Interface mutations in a minibinder against a thioesterase

The target was a thioesterase from Alphaproteobacteria.

Target sequence: MDDIINLTDRESFAFWTEVTIRYCDQDELGHINNCTYPEYIEIGRIAFLGGLLSPERHQGIDFILARIVINFRNEAHFPGIMKVGSRILKLGKKSMTTGYGLFLNGECKATAECVNIYFMPKTRETILIPEDIRELLEADPLQRTRGVCGNKSTDGKTNR

Starting binder sequence: GPPPYEIEKPVPLEIEFFGKKVKADFSGIVDPNQPIVEREEIQGDVRVKAKFEKNVTTVEIEHL

Predicted structure:
């Protein structure tokens, strides 16, 4: 049976990143500026995928964003905590398709899909998904075992 | 019906592809009598598409 994954449904996610909405994220009309939504997605993406890279096992490996689709669904307002759900949608040989839902006060404000590819920055060549990472993502597309991320500042760092 | 009007505020999006920043900045004329507006732009190695629907705006950026 083909699974249709609804990114507007909180139940589609188990890995959460919380981002505090800043006063400067909004425009003069009180709406979160459209350019800020990609930043929230990026924070979730880095937390979700960046946490899988080990300096010991994955030396010199990073990942890049090859494609992003953002659906802007509802306006959001300061103040609040934007909750970014992240999950795997699909694994190719070199690519990871990830899905995101952005929720404020229980309401979906945006969804996104990203195509991510592992590569070697030094040579600028793409590589296959490392086998240990592939096994982890195949076994747990929701990354439920990593649990809920607490509040992360926008200057928090994960390896990418 | 109402006359077309110009979107004065872009839909700014800045994303890094292959170590380069790519900006999606769309402006243009919106015809309120057309329920769907689609735009596409090529920026070097990157295709940027936007679809504007009544309740949903969709932006797609893809490395060629």
């Amino acid at each position: 049976m083909d699974d249709i994954i609804n990114l507007t449904d909180r139940e589609s996610f188990a890995f959460w990143t919380e981002v505090t909405i800043r006063y400067c994220d909004q425009d003069e009309l009180g709406h979160i500026n459209n350019c800020t939504y990609p930043e929230y997605i990026e924070i979730g993406r880095i937390a979700f995928l960046g946490g899988l890279l080990s300096p010991e096992r994955h030396q010199g490996i990073d990942f890049i964003l090859a494609r992003i689709v953002i659906n802007f669904r509802n306006e959001a307002h300061f103040p609040g905590i934007m909750k970014v759900g992240s999950r795997i949608l699909k694994l190719g040989k070199k690519s990871m398709t990830t899905g995101y839902g952005l929720f404020l006060n229980g309401e979906c404000k945006a969804t996104a899909e990203c195509v991510n590819i592992y590569f070697m920055p030094k040579t600028r060549e793409t590589i296959l998904i490392p086998e240990d990472i592939r096994e982890l993502l195949e076994a747990d597309p929701l990354q439920r075992t990593r649990g809920v991320c607490g509040n992360k500042s926008t200057d928090g760092k994960t390896n990418r | 019906g109402p006359p077309p009007y110009e979107i004065e505020k872009p839909v700014p999006l800045e994303i890094e592809f292959f170590g380069k920043k790519v900006k999606a900045d769309f402006s243009g004329i919106v015809d309120p009598n057309q329920p769907i507006v689609e735009r596409e732009e090529i920026q070097g190695d990157v295709r940027v598409k936007a679809k504007f629907e009544k309740n949903v705006t969709t932006v797609e950026i893809e490395h060629l």

All structures and binding effects described here were predicted by computation, and none was measured in a laboratory.

1. The first candidate carried E62W in strand 5 of the binder, where the glutamate had rested against target R67. The mutation was predicted to be damaging, and the starting binder remained the parent sequence. The candidate could not be placed reliably on the target, so its contacts were unknown, but a bulky, neutral ring probably suited the positive arginine less well than an acid did.

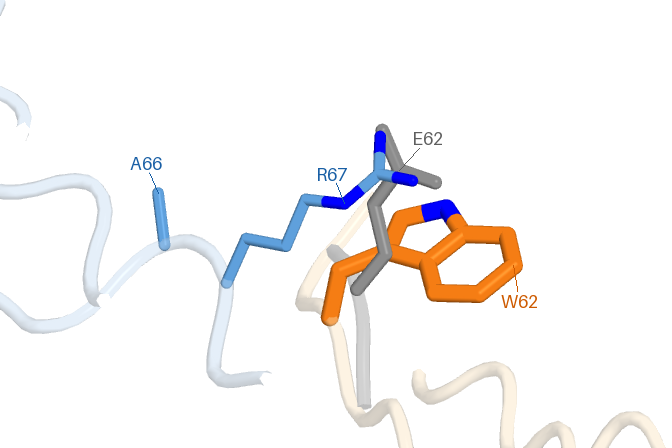
Close-up of E62W, with the old side chain in gray, the new one in orange, and target residues A66 and R67 in blue. Only one of the repeated predictions is pictured each time, with dashes for its possible hydrogen bonds; a bond that most other predictions lack is treated as absent in the text.

2. F18I altered a binder loop residue that had contacted target I64. Predicted affinity stayed about level, and the mutation was not kept. The isoleucine lay against target L65 instead, while binder L13 gained a contact with target N34 and binder I15 lost one with target I68. These exchanges may have offset one another.

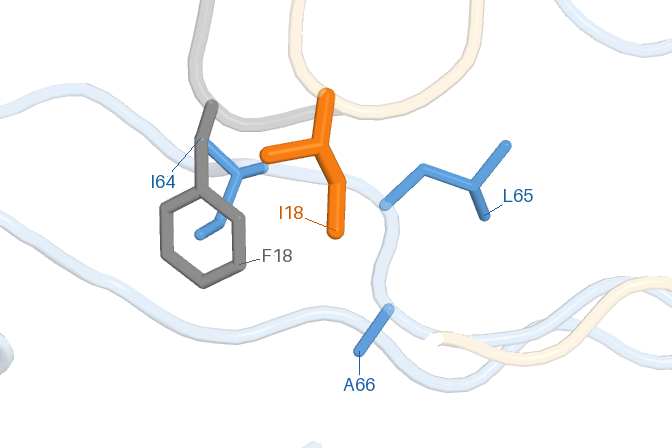
F18I, shown with target residues I64, L65 and A66.

3. T57I replaced a strand 5 threonine that had lain against target F72 and shared a backbone hydrogen bond with it. The mutation was predicted to be tolerated, leaving the parent sequence unchanged. The binder shifted, and the isoleucine, still touching F72, took over the backbone bond to target I70 from binder V59. Binder N55 now bonded to target F72, and binder T58 traded its hydrogen bond to target N71 for contact with target V69. The strand appeared to have slid into a comparable pairing.

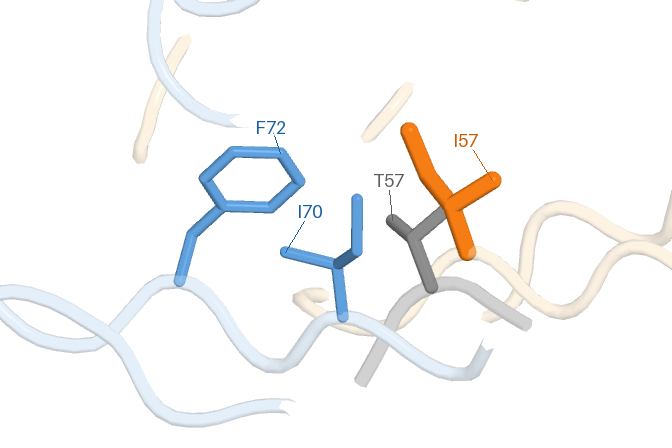
T57I with target I70 and F72, the old binder laid onto the new pose.

4. In strand 1, P12V replaced a proline that had only grazed target N34 and C35. The candidate came out roughly even in the prediction and was set aside. Valine made the same marginal contacts, suggesting that another small nonpolar residue offered nothing new here.

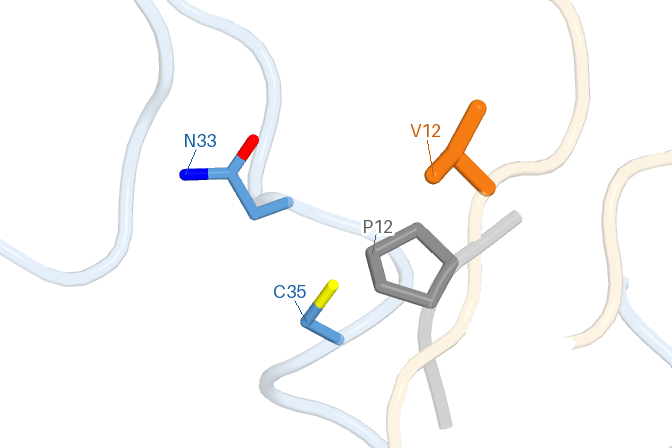
P12V, shown with target residues N33 and C35.

5. I15L changed the branching of a strand 1 side chain that had nestled against target L65 and I68. The candidate was expected to bind about as well as the parent sequence, which was retained. Leucine reached P38 in a target helix instead, apparently exchanging one hydrophobic patch for another of similar value.

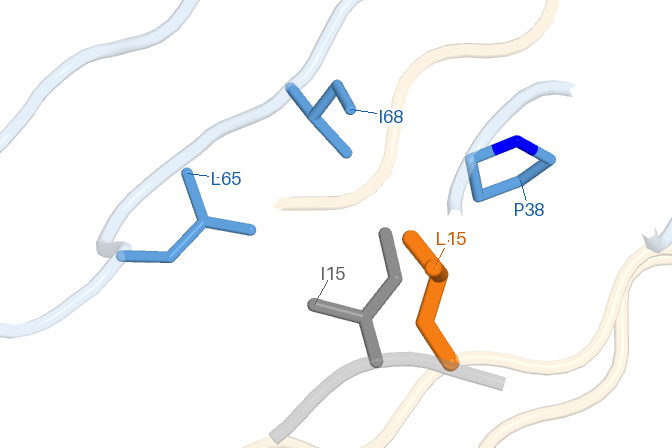
I15L, shown with target residues P38, L65 and I68.

6. F17V replaced a strand 1 phenylalanine that had contacted target L65 and A66. It was predicted to stabilize the complex, and this candidate became the parent sequence. Valine kept both contacts, and neighboring binder F18 gained a backbone hydrogen bond with target L65 and a contact with target A66, although binder I61 no longer packed against target I68. The smaller side chain may have let the loop settle closer to the target strand.

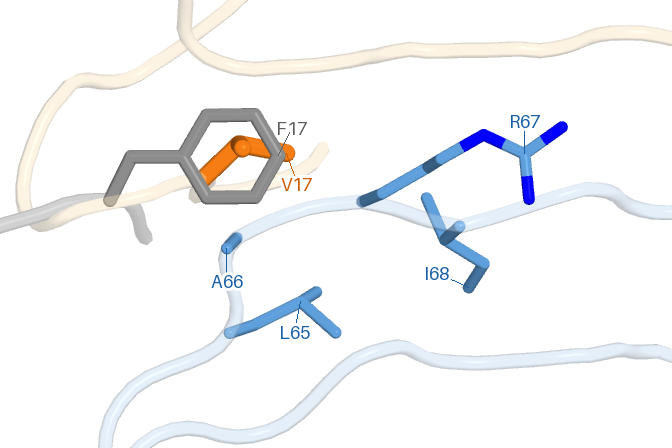
F17V, shown with target residues L65, A66, R67 and I68.

7. I61P altered a strand 5 residue whose backbone had been hydrogen-bonded to that of target I68. Predicted affinity fell sharply, and the mutation was discarded. No dependable bound structure emerged. Proline lacks an amide hydrogen and restricts backbone shape, so it probably disrupted the pairing of the binder and target strands.

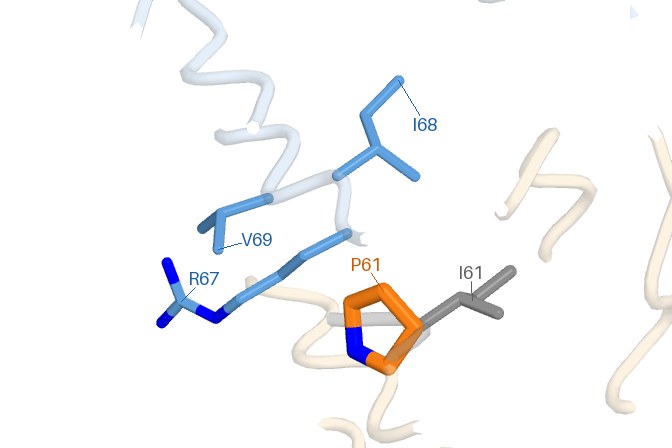
I61P laid onto the parent's pose, with target R67, I68 and V69.

8. L13H replaced a strand 1 leucine that had sat against target N34, P38 and F72. The candidate was expected to be a weaker binder and was dropped. Histidine merely brushed target C35, and binder I15 lost its contact with target I68. A polar ring seemed a poor substitute for leucine on this largely nonpolar surface.

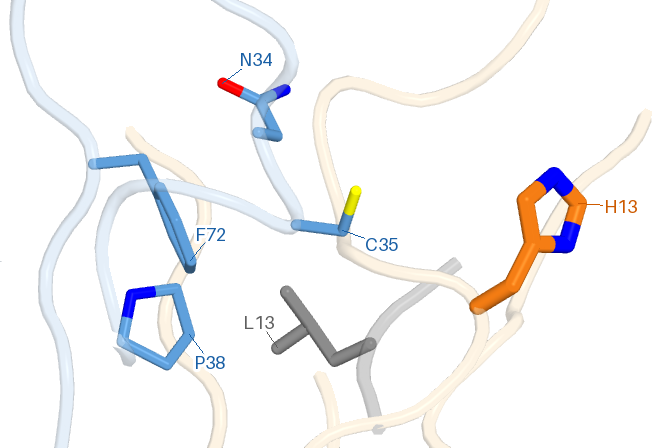
L13H, shown with target residues N34, C35, P38 and F72.

9. E62P removed a glutamate that, in the current parent sequence, both touched target R67 and formed a salt bridge with it. The mutation was predicted to destabilize the complex severely and was rejected. The binding position was left uncertain, but loss of the charge pair was plausibly compounded by proline distorting strand 5.

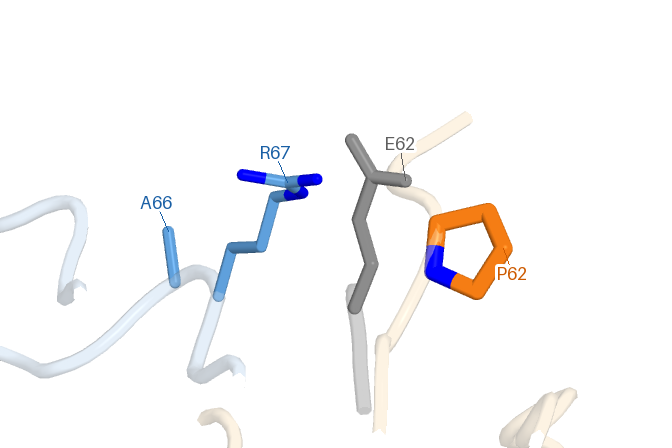
E62P laid onto the parent's pose, with target A66 and R67.

10. T57W put tryptophan in place of the threonine that had touched target F72 and paired with its backbone. The predicted effect was about neutral, and the parent sequence stood. Tryptophan preserved both interactions, and binder V56 picked up a contact with target N71. The position evidently had room for a large ring but drew little benefit from it.

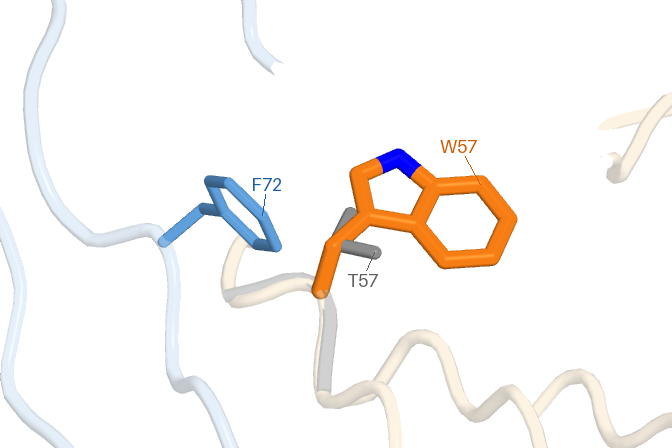
T57W, shown with target residue F72.

11. E62F substituted phenylalanine for the glutamate that had lain along target R67 in a salt bridge. The candidate came out far behind in the prediction and was not kept. As with tryptophan and proline, the complex could not be modelled with confidence. All three replacements removed the negative charge, making that the likeliest shared cause.

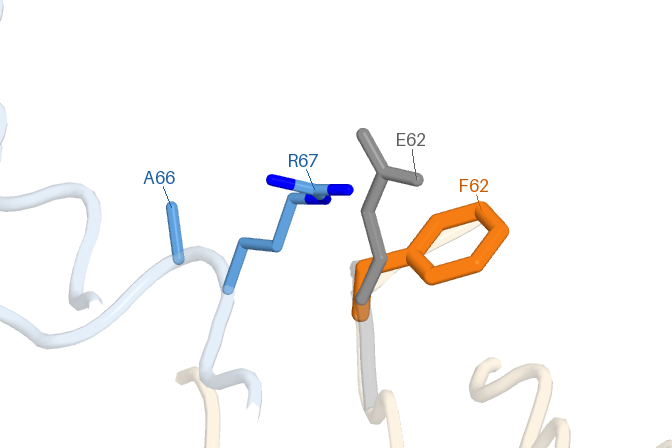
E62F, shown with target residues A66 and R67.

12. P10K changed a strand 1 proline that had made no consistent contact with the target. Predicted affinity rose, and the mutation joined F17V in the parent sequence. The lysine formed a hydrogen bond with target N34 that involved the backbone, while binder V59 lost its contact with target F72. The new bond may have accounted for the gain, as may release from proline's conformational limits.

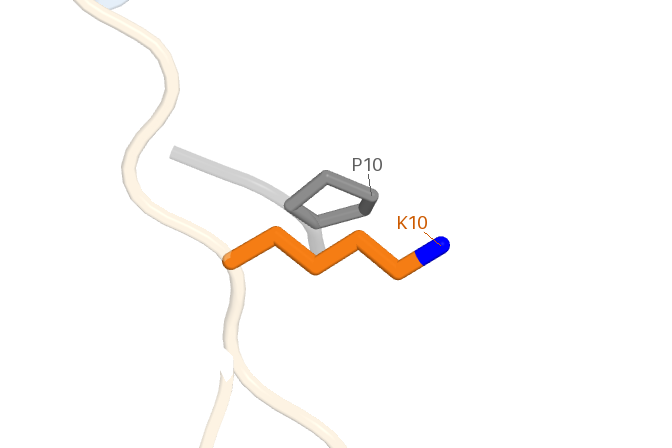
P10K, with no target residue close enough to be drawn.

13. I15V shortened the strand 1 isoleucine, which in this parent sequence contacted target P38 and I68. The mutation was predicted to be tolerated but was not carried forward. Valine retained only the P38 contact. Together with I15L, this suggested that the exact shape of the aliphatic side chain mattered little.

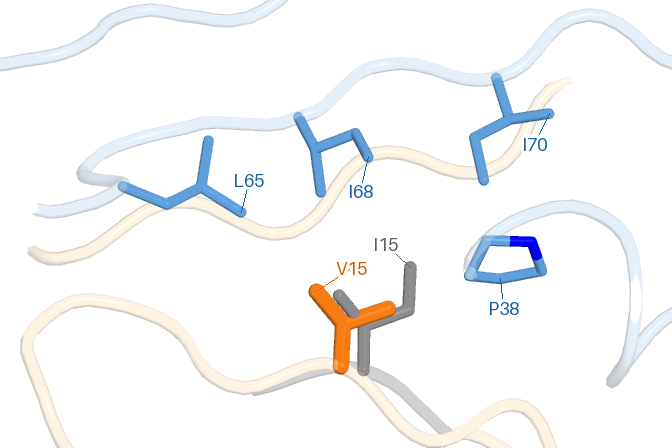
I15V, shown with target residues P38, L65, I68 and I70.

14. I61K introduced lysine at the strand 5 position that had paired with the backbone of target I68. The candidate was expected to be a much weaker binder and was discarded. It had no reliable placement on the target. Lysine, unlike proline, can make the usual backbone bonds, so the side chain probably mattered too: a charge may have been unfavorable beside nonpolar target residues or within the binder's own fold.

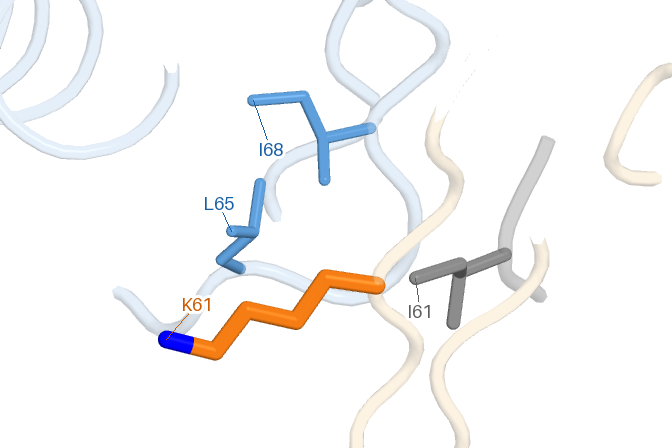
I61K, shown with target residues L65 and I68.

15. T57I was next made in the parent sequence carrying P10K+F17V, where the threonine shared a backbone hydrogen bond with target F72. Here it was predicted to be damaging, and threonine was retained. Isoleucine again touched F72 and bonded to the backbone of target I70, with the binder in a different pose. A rearrangement that had cost little earlier may have conflicted with the interactions added since.

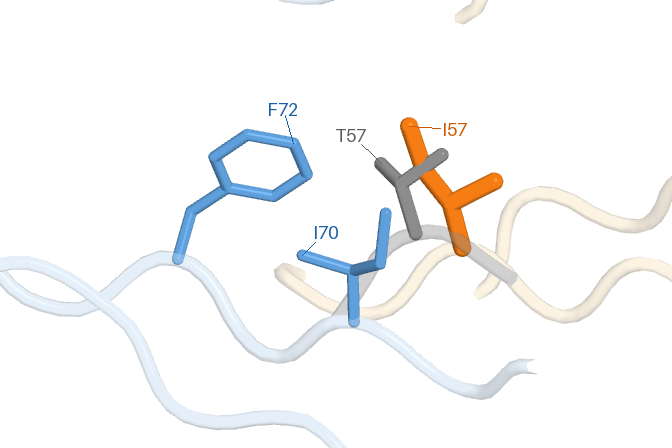
T57I with target I70 and F72, the old binder superimposed on the new pose.

16. P12N replaced the strand 1 proline that had lightly touched target N34 and C35. The mutation was predicted to be strongly advantageous and was kept. Asparagine itself only skimmed C35, while adjacent binder L13 gained a contact with that target residue. These small changes did not fully explain so large an effect. Since valine had made no difference in an earlier parent sequence, asparagine's polarity or backbone preferences may have contributed beyond the removal of proline.

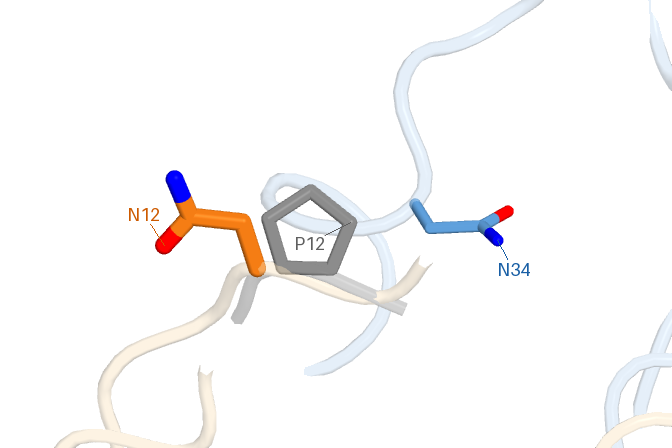
P12N, shown with target residue N34.

The best candidate overall carried P10K+P12N+F17V and came out far ahead of the starting binder in the prediction, with a confidently modelled interface.

Final binder sequence: GPPPYEIEKKVNLEIEVFGKKVKADFSGIVDPNQPIVEREEIQGDVRVKAKFEKNVTTVEIEHL

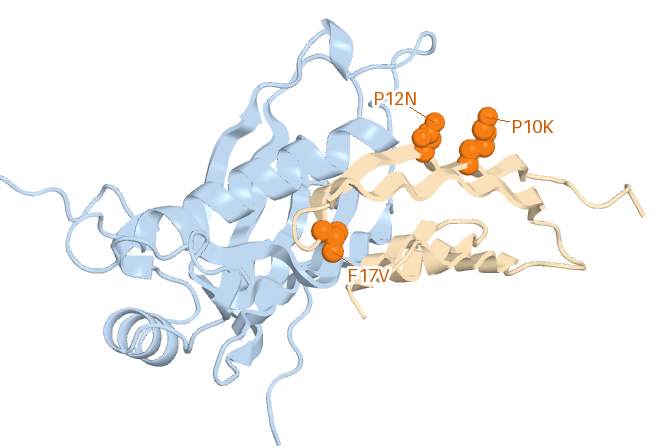
The whole final complex, with the target in pale blue, the binder in pale orange, and the side chains changed by P10K+P12N+F17V as orange spheres.

The predictions favored a binder that paired a strand with the target segment from A66 to F72. Binder T57, V59, I61 and H63 made backbone hydrogen bonds with target F72, I70, I68 and A66, respectively, and binder F18 extended the pairing to target L65. Between these bonds, binder T58 hydrogen-bonded to target N71, while binder E60 and E62 met target R67, the former through a salt bridge. The preferred residues on this strand were an acid at position 62, nonpolar isoleucine at 61, and threonine or tryptophan at 57.

On strand 1, the predictions favored aliphatic side chains: leucine at 13 against target C35, P38 and F72; isoleucine, leucine or valine at 15 near target P38; and valine over phenylalanine at 17 against target L65 and A66. Loop position 18 accepted phenylalanine or isoleucine. Near target N34 and C35, lysine at binder position 10 and asparagine at 12 were preferred to proline. The predictions weighed against proline or lysine at 61, proline or a large aromatic ring at 62, histidine at 13 and, once P10K+F17V was present, isoleucine at 57.